Scientist: The target is a bacterial rhodanese domain-containing protein: MNKVITREQIKDNLDQKKNMIIVEALPKKYFDTEHLPGALNIPHDEIGQKASEILPEKDAFIVVYCASTGCENSKIATDTLRNMGYTNAFEYVEGKEHWLEKKFPLEVTK

The starting binder is a nanobody, numbered sequentially along its chain: EVQLVESGGGLVQPGGSLRLSCAASGFRIIFVPNIGWVRRAPGKGEELVARFDPPLDTTSYADSVKGRFTISADISKNTAYLQMNSLRVEDTAVYYCAKSSRSDADSPSYFDYWGQGTLVTVSS

The predicted pose of the binder on its target:
Amino acid sequence: MNKVITREQIKDNLDQKKNMIIVEALPKKYFDTEHLPGALNIPHDEIGQKASEILPEKDAFIVVYCASTGCENSKIATDTLRNMGYTNAFEYVEGKEHWLEKKFPLEVTK
Amino acid sequence: EVQLVESGGGLVQPGGSLRLSCAASGFRIIFVPNIGWVRRAPGKGEELVARFDPPLDTTSYADSVKGRFTISADISKNTAYLQMNSLRVEDTAVYYCAKSSRSDADSPSYFDYWGQGTLVTVSS
Repeated sequence: MNKVITREQIKDNLDQKKNMIIVEALPKKYFDTEHLPGALNIPHDEIGQKASEILPEKDAFIVVYCASTGCENSKIATDTLRNMGYTNAFEYVEGKEHWLEKKFPLEVTK
Repeated sequence: EVQLVESGGGLVQPGGSLRLSCAASGFRIIFVPNIGWVRRAPGKGEELVARFDPPLDTTSYADSVKGRFTISADISKNTAYLQMNSLRVEDTAVYYCAKSSRSDADSPSYFDYWGQGTLVTVSS
């Protein structure tokens, strides 16, 4: 798995309103507290059950992140998505902690 | 500055319960793959009694405490807890809250930040 994306690339894509699906692979309770703008929540262990309904387009540009560089959730989720045929799935390895270091905006579940 | 501050220790009789708290500062608990409780009894080495991986949402326990101790966390308070039930005299120890950047931290040697500890004494 070699497809990764940086926080600057994600931020640029958000600013340009490019077609990008962002998935947080953390438990819902962490997603609800704060998440990247426009992100969807699919916990890493629920990808196999939920991805086909939430992510109907297998060729979609998808970015997956979790908490931090030490967090394995996004690698597990991205590997699972690729095994299911989501060939344009990218990992934001450094995750939400790294996003916050630049004070980039976050959303809260309404 | 990373800090872990334990509280809730004290004297309790066998069969009793205590709840330990670990207030974290300088980092957010949600961002670490491991937070745990290590105890040091008089004349004994360190024992990892409980650990929690917040991103994976998994827990594990030493055999000596399984079924009696529960680790948990409150994200909004950035605080971890150890609920200790059915306490025994052999649970007497100084209990340390600790964290690790390793996702596979299964022994005390893998924990790189430690609190000052809180004493739990189980005695009639």

Where do they meet?

Colleague: In the binder's CDR1, Phe31 lies against target Ala67, Lys96, Glu97 and Leu100. CDR2 reaches target Lys29, His44, Cys71 and Asn73, and CDR3 meets target Glu72. Binder Ile30 and framework Ile75 both touch target Tyr30. All structures and outcomes here are computed predictions, not measurements.

Scientist: What does S103Q do? Binder Ser103 touches and hydrogen-bonds to target Glu72.

Colleague: It comes out behind in the prediction and is dropped. No reliable pose emerges, but glutamine may be poorly placed to reproduce serine's hydrogen bond.

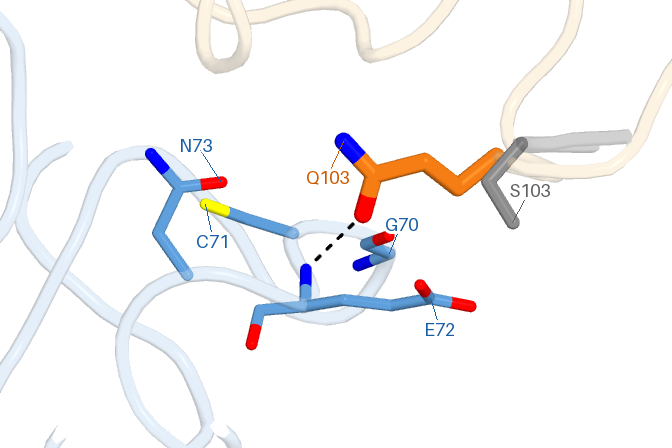
S103Q near target Gly70, Cys71, Glu72 and Asn73, with the old side chain gray, the new one orange and target residues blue. Only one of the repeated predictions is pictured each time, with dashes for its possible hydrogen bonds; the text follows the consensus of the predictions, so the two can differ.

Scientist: And P55M? Binder Pro55 rests on target Leu26 and Cys71, with a backbone hydrogen bond to Asn73.

Colleague: The calculation strongly disfavors it. The pose is uncertain; perhaps proline's ring holds CDR2 in shape for those contacts.

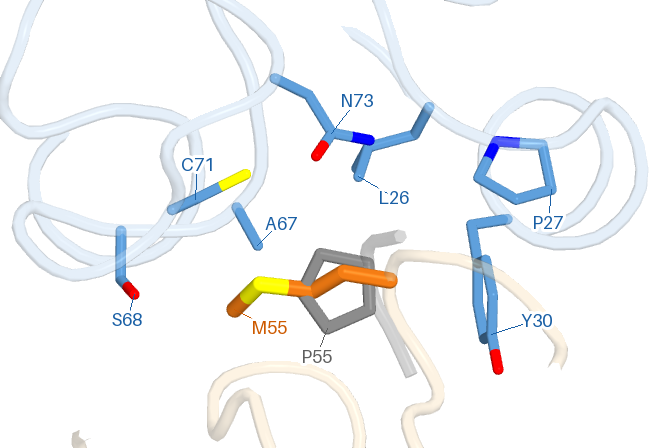
P55M near target Leu26, Cys71 and Asn73.

Scientist: What about P55L, replacing the same proline?

Colleague: It comes out far behind, with no dependable pose, so proline stays. Hydrophobicity alone seems insufficient here.

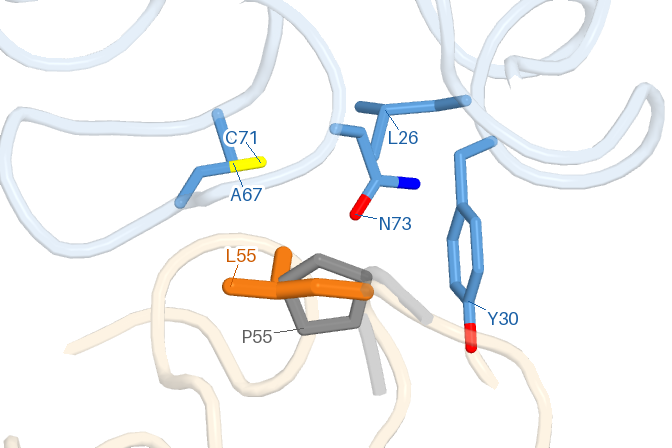
P55L near target Leu26, Cys71 and Asn73.

Scientist: The next trial combines R28Y, I30L, F31V and D57Y. Binder Arg28 and Asp57 form salt bridges with target Glu34 and Lys29. Ile30 touches target Tyr30, and Phe31 sits on its patch, its backbone bonded to target Ser68.

Colleague: The set is computed to be highly unfavorable and is discarded. Its placement is unresolved. Losing both charge pairs and the phenyl ring could matter, but no single change can be blamed.

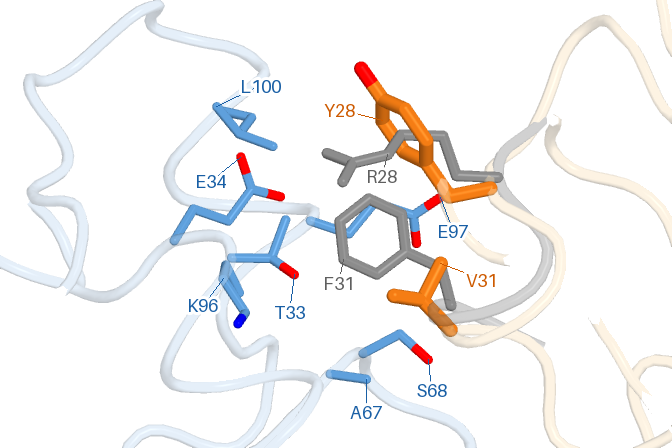
F31V and R28Y, overlaid on the earlier pose, near target Glu34, Ala67, Lys96 and Leu100.

Scientist: How does L56V fare? Binder Leu56 leans on target His44.

Colleague: It is predicted to be strongly deleterious, so leucine remains. There is no trustworthy pose, though valine may be too short to reach the histidine.

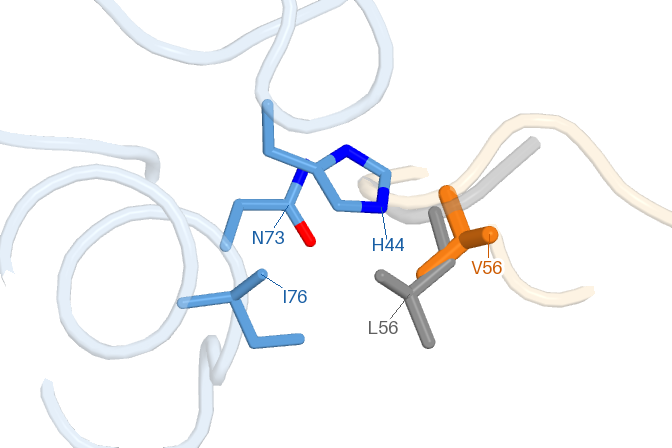
L56V near target His44, Asn73 and Ile76.

Scientist: And I30V, where the binder's isoleucine touches target Tyr30?

Colleague: That is predicted to be neutral and is not adopted. Valine still meets the ring, suggesting the extra methyl group adds little in this design.

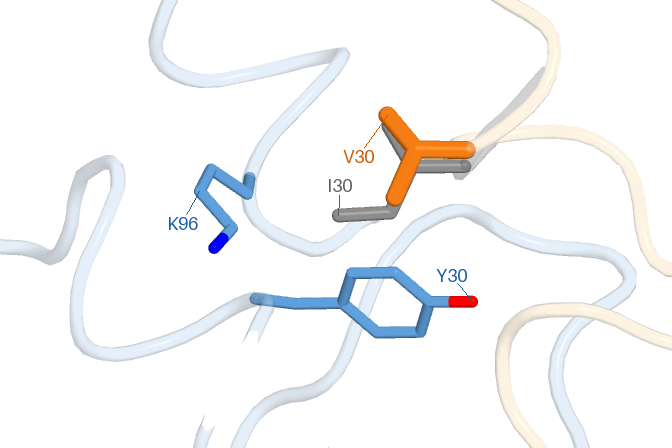
I30V near target Tyr30 and Lys96.

Scientist: What about D57E, at the salt bridge to target Lys29?

Colleague: It comes out level in the prediction, so aspartate stays. Glutamate keeps the bridge and also touches target Pro27. Charge seems to matter more than length.

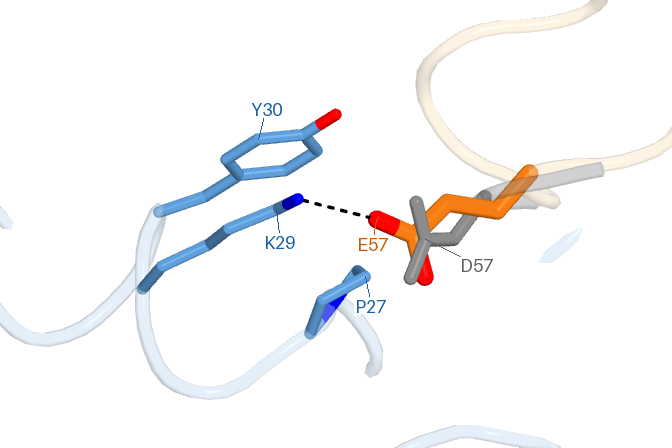
D57E near target Pro27, Lys29 and Tyr30.

Scientist: And D57F, at that same bridge?

Colleague: The calculation heavily disfavors it, and it is dropped. No clear pose results, but phenylalanine cannot form a salt bridge, a likely cause.

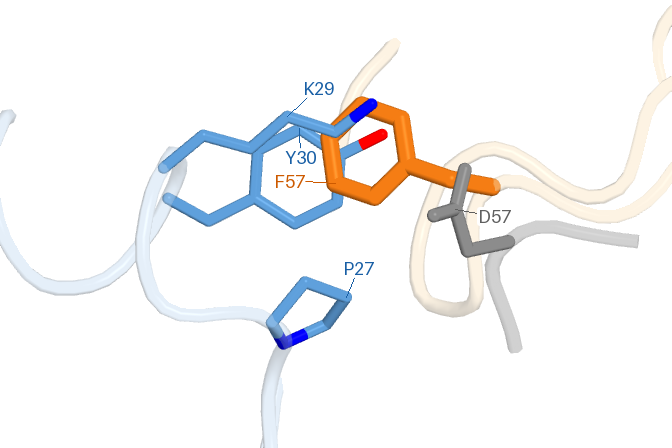
D57F, overlaid on the earlier pose, near target Pro27, Lys29 and Tyr30.

Scientist: R28K changes the binder's partner for target Glu34. What happens?

Colleague: Lysine comes out behind in the prediction, so arginine remains. The pose is unsettled; arginine's reach and forked hydrogen-bonding group may matter beyond its charge.

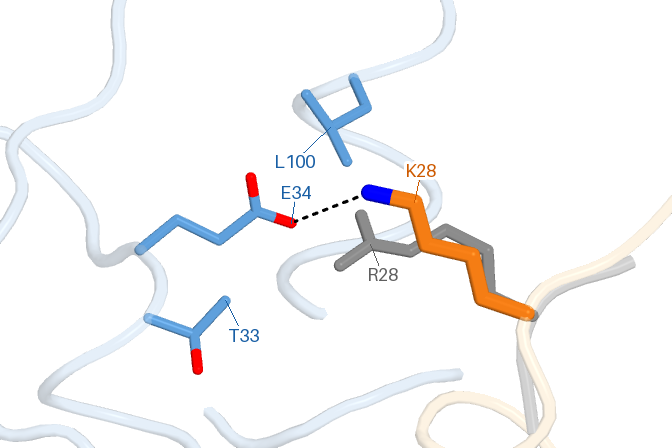
R28K near target Thr33, Glu34 and Leu100.

Scientist: Now R28L, I30T, P33G and L56D. The old residues meet target Glu34, Tyr30, Gly70 and His44 respectively, Pro33 only faintly.

Colleague: Together they are predicted to be very deleterious and are not kept. Without a credible pose, I can only suspect the lost charge pair, reduced hydrophobic contact or a looser loop.

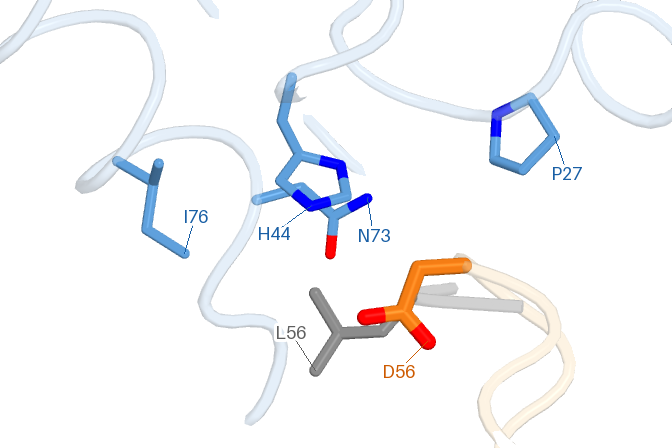
L56D, overlaid on the earlier pose, near target His44 and Asn73.

Scientist: What of R28M, I30H, P33N and P55R? Those are the same CDR1 positions, plus the proline on target Leu26 and Cys71.

Colleague: They come out far behind in the prediction, leaving the start as the best design so far. The pose is unreliable, though the result fits the earlier single changes at Arg28 and Pro55.

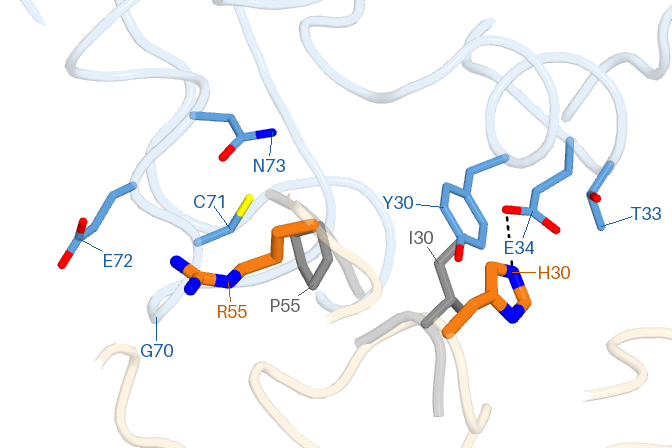
P55R and I30H near target Tyr30, Glu34, Cys71 and Asn73.

Scientist: And P54I? Binder Pro54 makes a backbone hydrogen bond to target Tyr30.

Colleague: It is favored by the calculation and carried forward. Isoleucine keeps the bond and adds packing against the tyrosine, while binder Pro55 gains contact with target Ala67. The extra buried nonpolar surface probably helps.

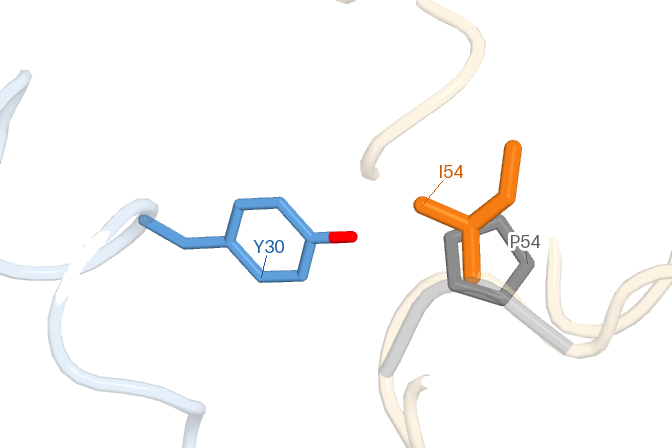
P54I beside target Tyr30.

Scientist: Next come P33L, I54P, L56D and F111Y. Binder Pro33 now rests on target Gly70, Ile54 on target Tyr30, and Leu56 on target His44 and Asn73. Phe111 has no consistent target contact.

Colleague: The combination is computed to be very unfavorable and is set aside. No firm pose emerges. Undoing P54I and putting a charge in leucine's place are plausible causes, though the effects cannot be separated.

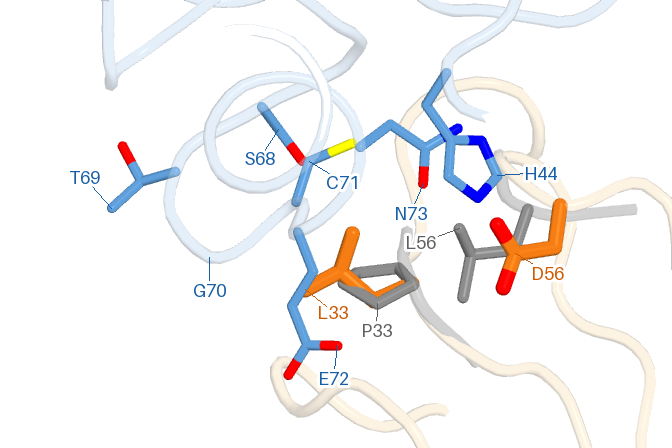
P33L and L56D near target His44, Gly70, Cys71 and Asn73.

Scientist: What does D53N do? Binder Asp53, in CDR2, makes no lasting contact with the target.

Colleague: It is predicted to be beneficial and joins the best design so far. Asparagine makes no lasting contact either, so the contacts do not explain the gain.

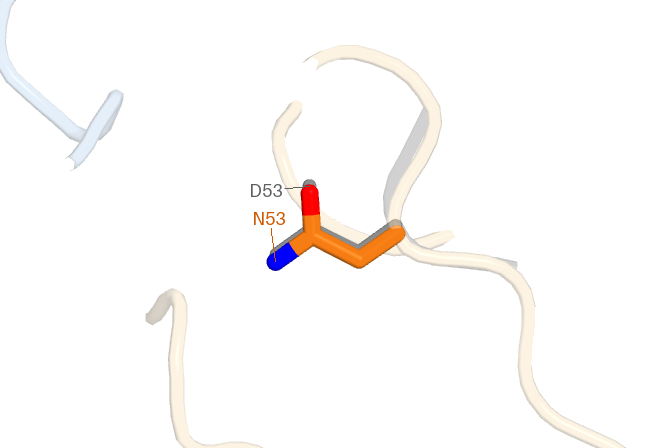
D53N, with no target residue close enough to be drawn.

Scientist: Consider R28T, P55L, L56K and S101H. Binder Arg28 pairs with target Glu34, Pro55 meets target Ala67, Cys71 and Asn73, and Leu56 meets target His44 and Asn73. Ser101, in CDR3, grazes target Gly70.

Colleague: This trial falls far behind in the prediction and is dropped. Its pose is uncertain. P55L was strongly disfavored alone, and the other changes may add to that.

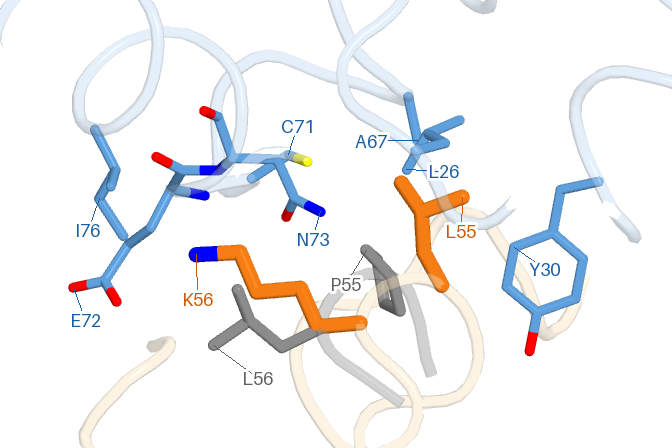
P55L and L56K, overlaid on the earlier pose, near target Ala67, Cys71 and Asn73.

Scientist: How about F31Y, V32S, P33L and F111Y? Binder Phe31 occupies the patch around target Lys96, and Pro33 touches target Gly70. Val32 and Phe111 lack steady partners on the target.

Colleague: The set comes out ahead in the prediction, and all four are kept. Tyr31 preserves phenylalanine's contacts and adds a hydrogen bond to target Glu34, while Leu33 covers target Gly70 and Cys71. Binder Ile30 gains target Thr33, although Leu56 loses target Asn73. The new hydroxyl and broader packing may explain the gain, but no change is isolated.

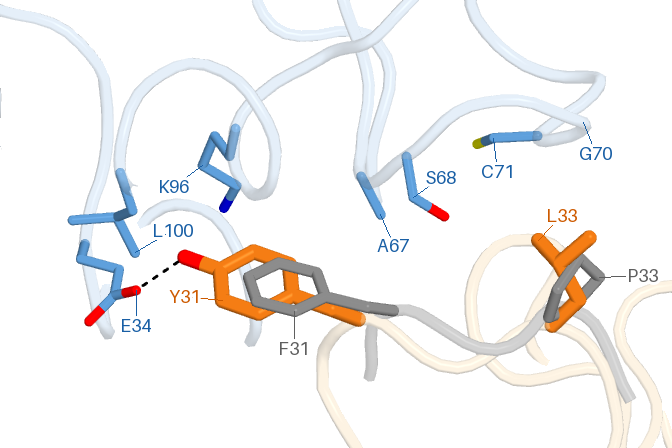
F31Y and P33L near target Glu34, Gly70, Cys71 and Lys96.

Scientist: Then I30V, Y31L, L33Y and L56Y? These replace the CDR1 residues making those contacts, and the leucine on target His44.

Colleague: The calculation strongly disfavors them, so none is kept. No convincing pose results. Position 31 loses its ring and hydroxyl, and the new tyrosines may crowd the interface.

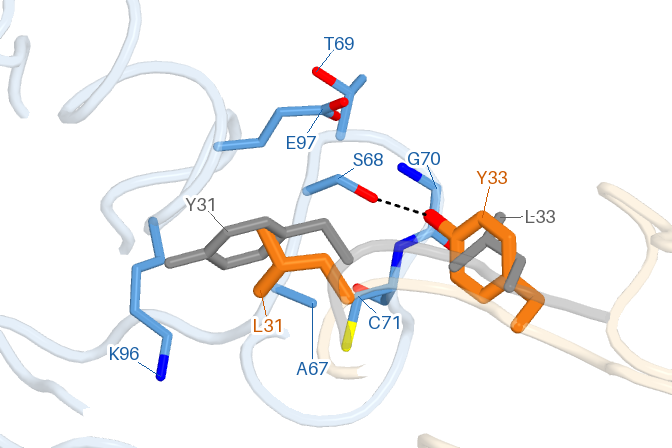
Y31L and L33Y near target Ala67, Gly70, Cys71 and Lys96.

Scientist: What about I30V alone, now that binder Ile30 touches target Tyr30 and Thr33?

Colleague: Here it is computed to be unfavorable, so isoleucine stays. Valine retains Tyr30 but loses Thr33. That may be why a previously neutral change now carries a cost: there is an added contact to lose.

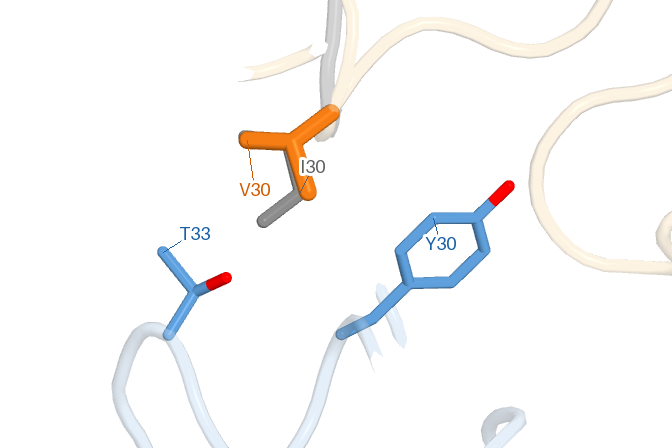
I30V near target Tyr30 and Thr33.

Scientist: And S32V, S103R, S107Y and Y110D? Of these binder residues, only Ser103 steadily contacts the target, at Glu72.

Colleague: The set is predicted to be neutral and is not adopted. Arg103 loses the hydrogen bond to target Glu72, but bonds to the backbone of target Gly70 and lies against both. That may compensate, although the accompanying changes could mask a gain or loss.

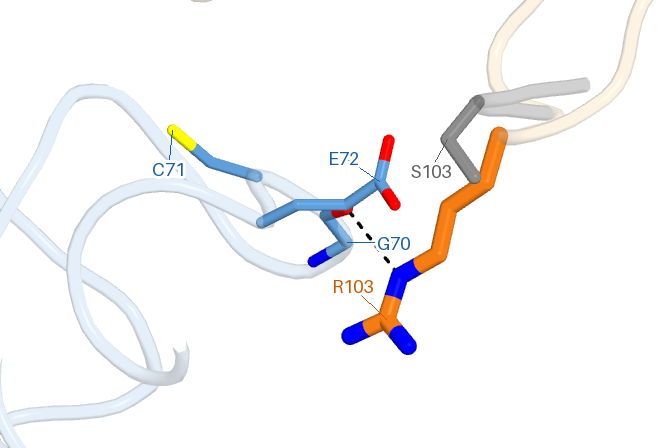
S103R near target Gly70, Cys71 and Glu72.

Scientist: Which design is best overall?

Colleague: The one carrying F31Y, V32S, P33L, D53N, P54I and F111Y. It comes out far ahead of the start in the prediction, with a confidently modelled interface. Its sequence is: EVQLVESGGGLVQPGGSLRLSCAASGFRIIYSLNIGWVRRAPGKGEELVARFNIPLDTTSYADSVKGRFTISADISKNTAYLQMNSLRVEDTAVYYCAKSSRSDADSPSYYDYWGQGTLVTVSS

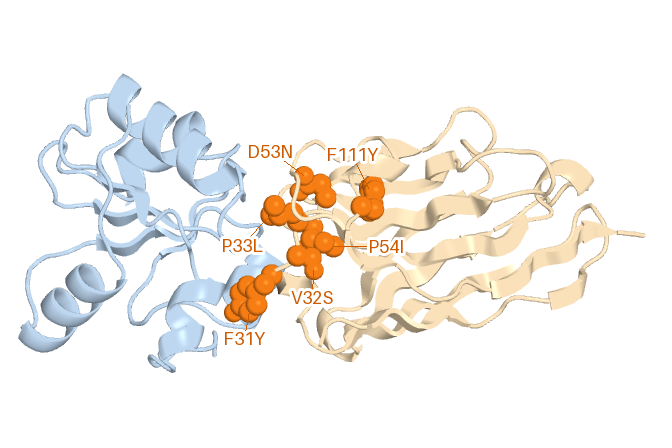
The final complex, with the target pale blue, the binder pale orange and side chains that differ from the start as orange spheres.

Scientist: So what does this target want from a binder?

Colleague: The predictions favor well-fitted hydrophobic contacts supported by specific polar ones. In CDR1, that means arginine at 28 for target Glu34 and isoleucine at 30 for target Tyr30 and Thr33. Tyrosine at 31 covers target Ala67, Lys96, Glu97 and Leu100 while reaching Glu34, and leucine at 33 covers target Gly70 and Cys71, though both are favored only as part of a set.

In CDR2, the predictions favor asparagine over aspartate at 53, isoleucine at 54 against target Tyr30, proline at 55 by target Cys71 and Asn73, leucine at 56 on target His44, and either acidic residue at 57 for target Lys29. Binder Ile75, never varied, and Ser103 complete the modelled interface at target Tyr30 and Glu72.

They argue against replacing the binder's Pro55 or Arg28, shortening Leu56 or Ile30, removing the charge at 57, or putting glutamine at 103. Even a conservative change can be disfavored, and its effect can depend on the residues around it.